# Designing a minibinder against a Roseivirga DinB-like protein

A phenylalanine stands on a loop between two strands of the target, a DinB-like domain-containing protein from an unclassified Roseivirga. With a neighboring tryptophan and the nearby helices, it forms the site for a 70-residue helical binder. All structures and effects here come from computer prediction, and none has been confirmed by experiment.

Target sequence: MKKLNKIFLVLCLIAIGSLNTKAQGIKQSDLAGAWQNMTNMFLTTTKAMPAEHFTFQPTKEVASFGGLVGHTIGANYLFGPTVNAPKVDRPSFDDSNKKDVVAAMEASFKYINDAIANLSDSDLSQEVDWFGSKMPRLKAILSLTDHIEREYGKVITYARLKGVTPAGGRGW

Starting binder: DLSAKELVNIVANIYLFFPDDFDEEYYDLAKKALKKVKKSSSKEISKEEKKSYISMLKDIIKDVKKFLKK

The binder's helices 1 and 3 flank that phenylalanine, the target's F131. Every mutation is in the binder, and each step is made on and compared with the running best, initially the starting design.

## Step 1: S55E

What does S55E do in helix 3?

Prediction: The stability of the complex is essentially unchanged. A hydrogen bond to the target's K87 becomes a salt bridge. Water competes for charged groups, which may explain why the exchange brings no benefit. The starting design remains the running best.

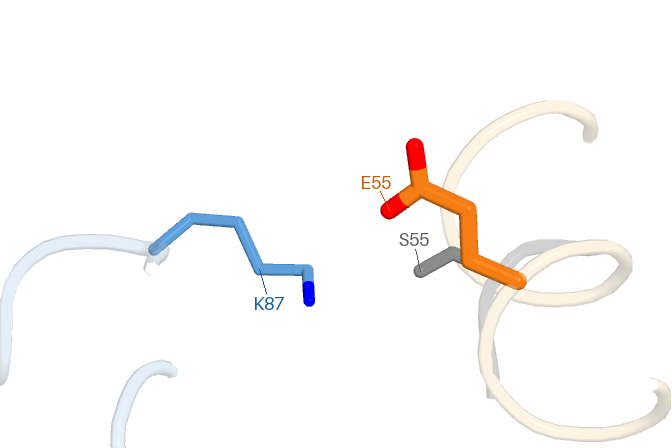
S55E beside the target's K87, with the old side chain gray, the new one orange and target residues blue. The close-ups each come from a single predicted structure, whose polar contacts are dashed; some don't hold up in repeat predictions, and the text doesn't count them.

## Step 2: L16Q/E49Y/I60M/K66F

How does L16Q/E49Y/I60M/K66F fare across helices 1 and 3?

Prediction: It greatly destabilizes the complex, and the binder cannot be placed reliably. L16 previously nestled among the target's F79, W130 and H147, ring-lined surroundings that may suit glutamine poorly. The set also removes charges that paired with the target's K134 and D95, so no single cause can be identified. It is discarded.

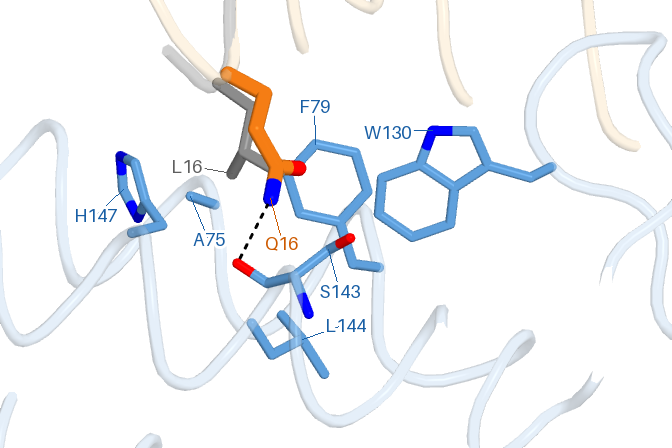
L16Q among the target's A75, F79, W130, S143, L144 and H147.

## Step 3: N9H/A12R/F17V/E49R

What follows from N9H/A12R/F17V/E49R, mostly in helix 1?

Prediction: The complex is strongly destabilized, leaving no trustworthy binding geometry, and the set is dropped. The binder's small A12 sat against the target's F79 and F131, where a long, charged arginine plausibly lacks room. Replacing N9, which hydrogen-bonded to the target's backbone, or either of the other residues could also contribute.

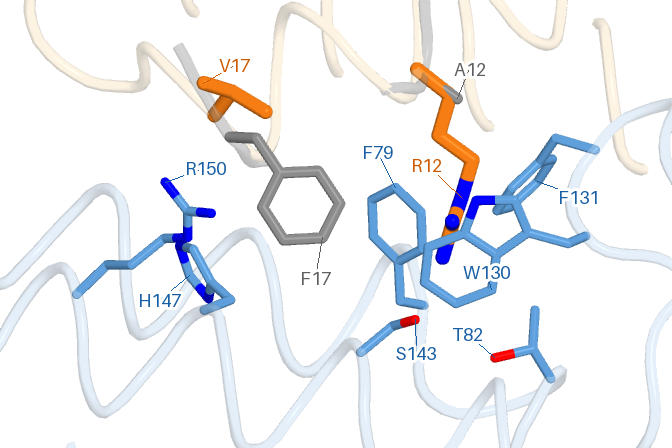
F17V and A12R laid onto the earlier design's pose, near the target's F79, W130, F131, H147 and R150.

## Step 4: D59A

What is the effect of D59A in helix 3?

Prediction: D59A stabilizes the complex and becomes the running best. Alanine gives up a salt bridge with the target's R90 but still touches its L78, while the binder's Y15 gains contact with the target's F79. Holding a carboxylate against a greasy leucine may have cost more than the salt bridge returned.

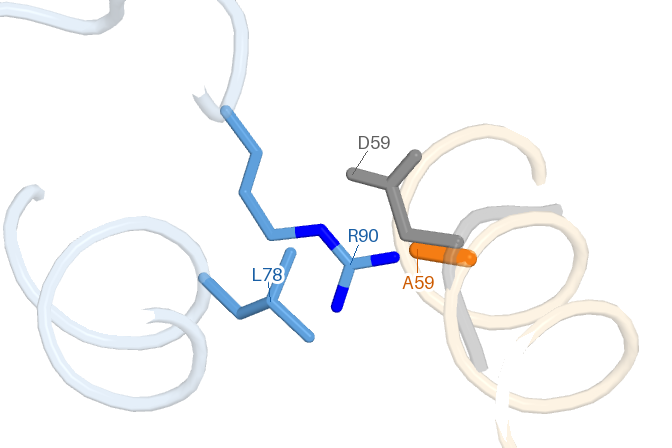
D59A with the target's L78 and R90.

## Step 5: A59W

How does the same position respond to A59W?

Prediction: The mutation sharply destabilizes the complex, so alanine stays. Tryptophan reaches beyond L78 to the target's G74 and R90. In helix 1, however, Y15 loses the target's A75 and F79, and F17 loses a backbone hydrogen bond to the target's R150. In this setting the large ring seems to disturb how helix 1 sits.

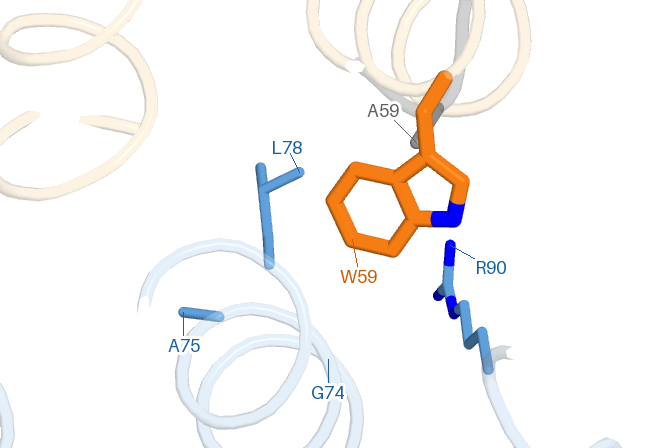
A59W beside the target's G74, A75, L78 and R90.

## Step 6: F22Y

What does F22Y do in the loop after helix 1?

Prediction: Stability stays about level, and the mutation is not kept. Either ring only grazes the target's H71, and the added hydroxyl finds no partner on the target. Elsewhere, the binder's K66 loses its salt bridge with the target's D95 at no evident cost.

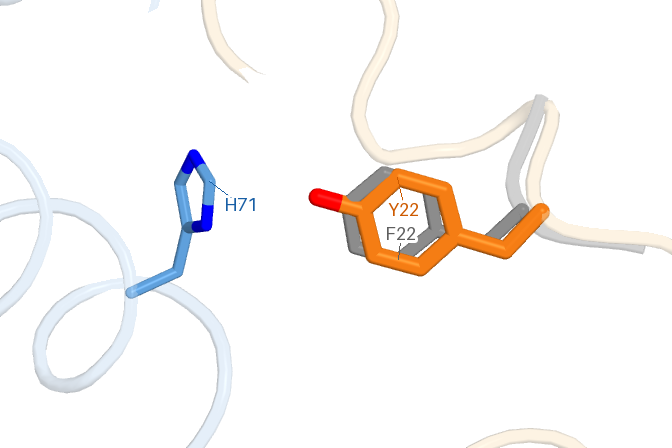
F22Y near the target's H71.

## Step 7: F17R/F18G/A59W/K70R

What happens with F17R/F18G/A59W/K70R?

Prediction: Together these stabilize the complex, and all are carried forward. F17 lay along the target's S143, D146, H147 and R150, whereas R17 makes a backbone hydrogen bond to the target's K154. The binder's L16 now bonds to R150 through its backbone, and its P19 gains the target's A63 and L68. G18 and R70 only brush the surface.

W59 lies against the target's G74, Y77, L78 and R90, and its backbone hydrogen-bonds to R90. Since A59W alone was unfavorable, its effect depends on context. Removing the phenylalanines may let the binder settle in a way that accommodates it, though no mutation can be credited individually.

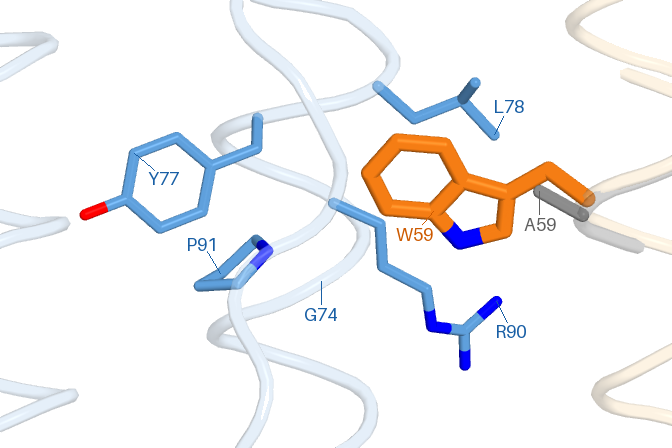
A59W among the target's G74, Y77, L78, R90 and P91.

## Step 8: N9G/G18N/F67I/R70K

Where does N9G/G18N/F67I/R70K lead?

Prediction: It destabilizes the complex severely and is set aside. G9 keeps a backbone-to-backbone bond with the target's F131, but has no side chain to reproduce asparagine's hydrogen bonds. The binder's N13 also loses its bond to the target's W130, and I67 misses the target's A63 and G67, which F67 touched. N18 bonds to the target's K154 as R17 lets go. These losses may share the blame.

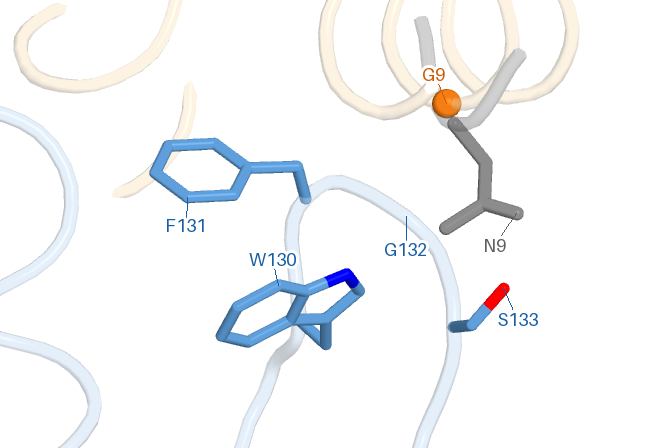
N9G beside the target's W130, F131, G132 and S133.

## Step 9: V8L

How does V8L fare in helix 1?

Prediction: The complex is destabilized, and valine is retained. Both side chains touch the target's F131. With leucine, though, the binder's N9 loses a hydrogen bond to the F131 backbone, and its Y53 loses contact with both F131 and G132. The longer side chain probably crowds this target loop.

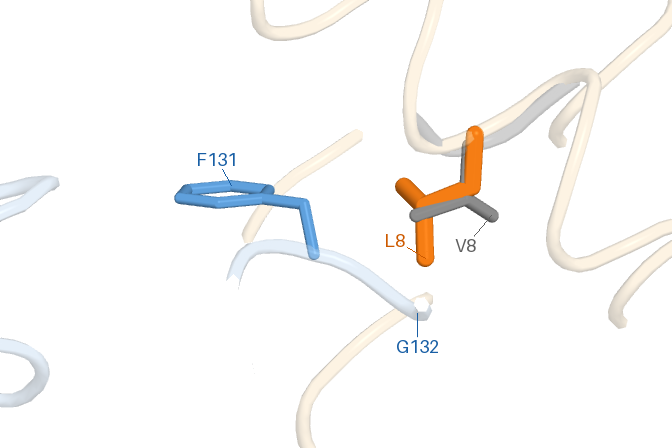
V8L next to the target's F131 and G132.

## Step 10: N9S/Y15T/D63W

What comes of N9S/Y15T/D63W?

Prediction: The combination destabilizes the complex so much that no dependable pose emerges, and it is discarded. The binder's Y15 covered the target's H71, A75 and L78, a span threonine is probably too short to match. Serine also shortens the hydrogen-bonding side chain at position 9, and W63 cannot form D63's salt bridge with the target's R90. Their shares cannot be separated.

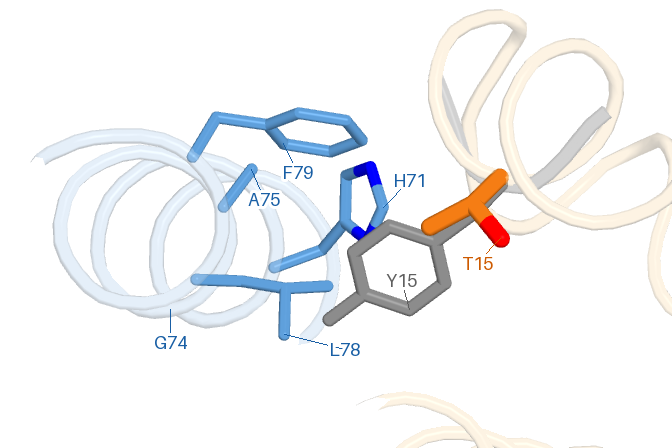
Y15T with the target's H71, G74, A75, L78 and F79.

## Step 11: V8A/G18E/R70E

What is the result of V8A/G18E/R70E?

Prediction: A large destabilization leaves the binder's position uncertain, and the running best stands. Alanine offers the target's F131 less surface than valine. The new glutamates could be repelled by the target's E151 and E61, which G18 and R70 respectively skimmed. Both sites have a target lysine nearby too, so this explanation is tentative.

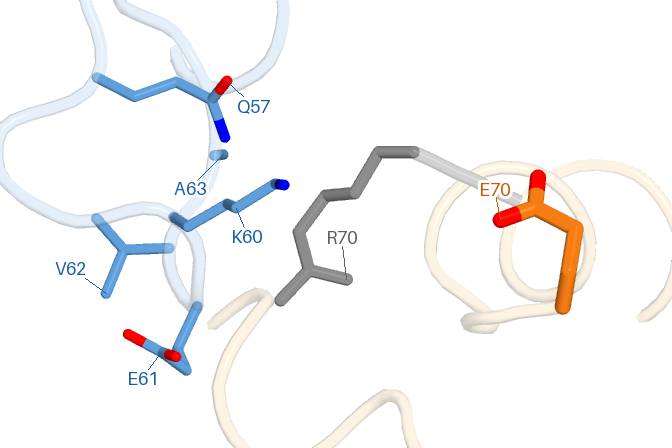
R70E laid onto the earlier design's pose, near the target's Q57, K60, E61, V62 and A63.

## Step 12: M56A

What does M56A do in helix 3?

Prediction: It neither stabilizes nor destabilizes the complex appreciably, and is not adopted. Alanine still touches the target's F131 but no longer reaches its L78. The binder's Y15 and W59 also contact that leucine, which may make methionine's length dispensable.

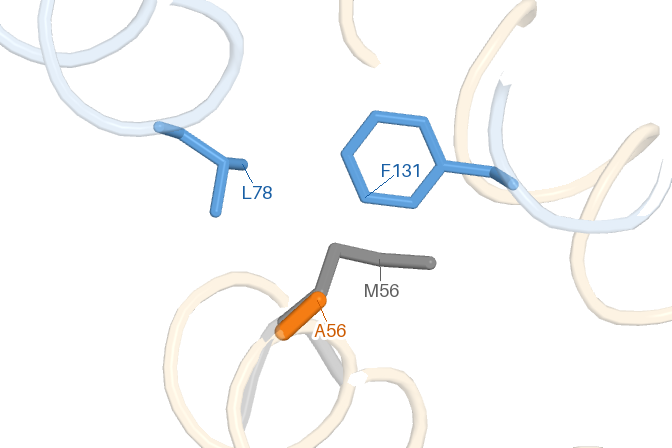
M56A with the target's L78 and F131.

## Step 13: N9E/R17F/G18A/R70G

How does the complex respond to N9E/R17F/G18A/R70G?

Prediction: It is heavily destabilized, with no credible docked arrangement, and the set is dropped. Unlike asparagine, a charged glutamate at position 9 cannot donate side-chain hydrogen bonds to the target's backbone. Restoring F17 beside W59 also recalls the pairing in step 5. Either could matter, as could the changes at positions 18 and 70.

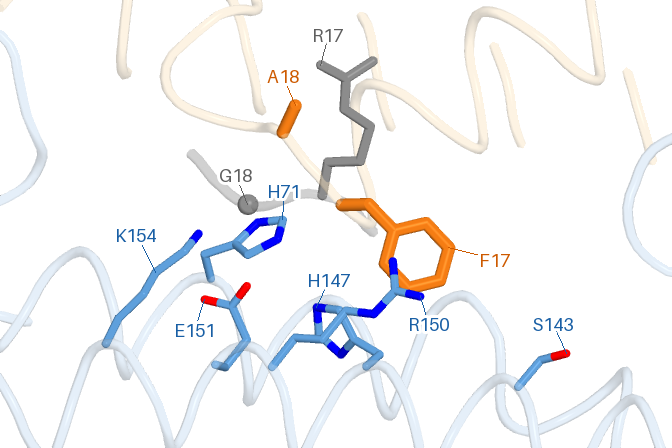
R17F and G18A near the target's H71, S143, H147, R150, E151 and K154.

## Step 14: E49Q/W59Y/R70K

What does E49Q/W59Y/R70K do along helix 3 and the tail?

Prediction: These mutations destabilize the complex and are not kept. Q49 turns a like-charge encounter with the target's D129 into a hydrogen bond, which looks favorable. But Y59 lacks tryptophan's contact with the target's Y77 and its backbone bond to R90, and the binder's D63 loses its salt bridge to that arginine. K70 makes no lasting contact. A looser fit around R90 may outweigh the gain.

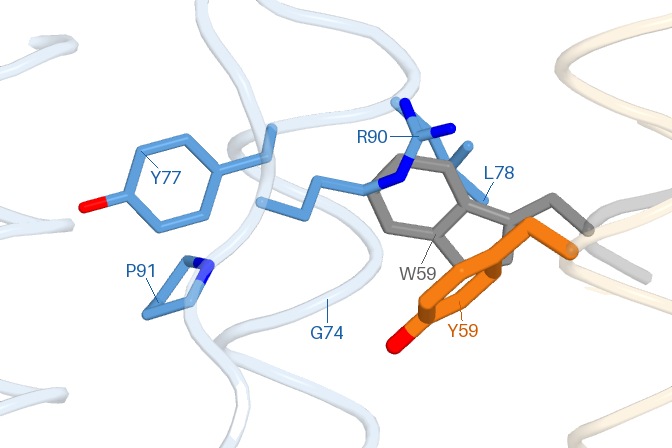
W59Y among the target's G74, Y77, L78, R90 and P91.

## Step 15: S52D/M56A/K62E

What follows from S52D/M56A/K62E in helix 3?

Prediction: The set stabilizes the complex and becomes the running best. S52 only grazed the target's F131, while D52 forms a salt bridge with its K87. E62 rests against the target's R90, replacing a like-charged lysine that hardly reached it. A56 still touches F131. Because M56A alone was neutral, better charge matching is the likely source of the gain, though positions 52 and 62 are not tested separately.

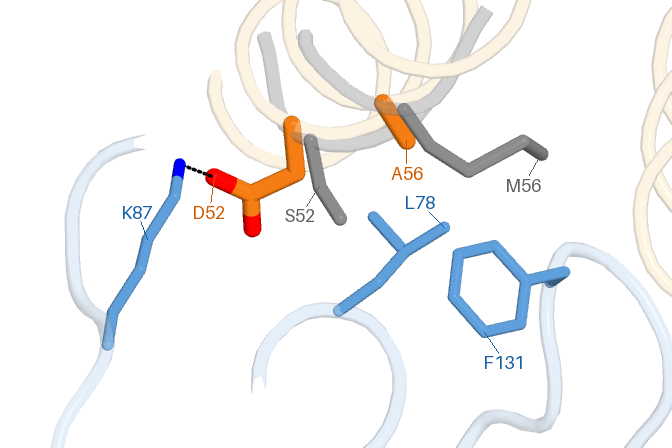
M56A and S52D with the target's L78, K87 and F131.

## Step 16: N9P

What is the effect of N9P in helix 1?

Prediction: Proline destabilizes the complex, so asparagine stays. P9 sits against the target's W130, F131 and S133, but loses the hydrogen bonds N9 made to the backbone there. The binder's N13 also loses its bond to W130, and its E49 no longer pairs with the target's K134. The added nonpolar contact apparently cannot compensate, and proline may also strain the helix.

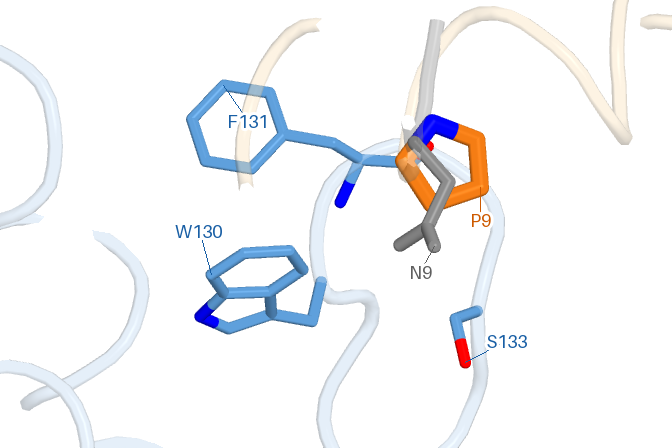
N9P beside the target's W130, F131 and S133.

## The final design

The overall best comes from step 15 and differs from the start by F17R/F18G/S52D/M56A/D59W/K62E/K70R. These mutations are predicted to stabilize the complex greatly, and the interface is modelled with confidence.

Final binder: DLSAKELVNIVANIYLRGPDDFDEEYYDLAKKALKKVKKSSSKEISKEEKKDYISALKWIIEDVKKFLKR

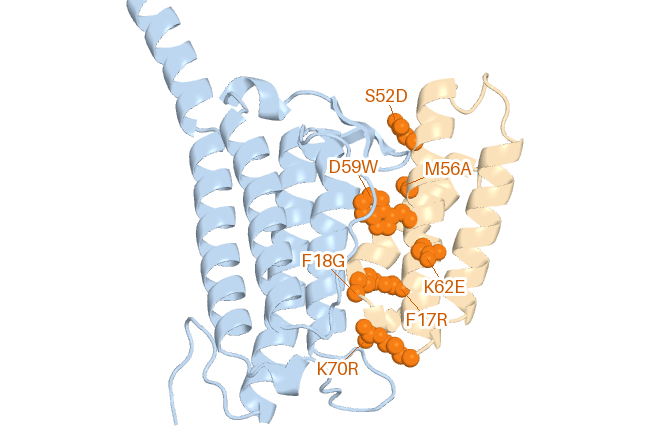
The whole final complex, with the target pale blue, the binder pale orange and side chains that differ from the start as orange spheres.

## What this target wants from a binder

Around the target's W130 and F131, the predictions favor a close fit: compact nonpolar residues at binder positions 8 and 12, Y53 against F131, and hydrogen bonds from N9 and N13. Alanine suffices at position 56. Against the target's helices, the models keep an aromatic Y15 and a hydrophobic L16, although these and A12 are changed only in combinations, and N13 and Y53 are never varied.

Near the target's L78, position 59 is predicted to prefer alanine to aspartate, with tryptophan favored only in the company of R17, G18 and R70. Acidic residues at positions 52, 62 and 63 appear to suit the target's K87 and R90.

The predictions argue against leucine at position 8, proline at position 9, and adding bulk at position 59 on its own. Every variant that replaces N9 fares worse. An extra salt bridge is not enough to expect tighter binding, so each new contact should be weighed against what it displaces.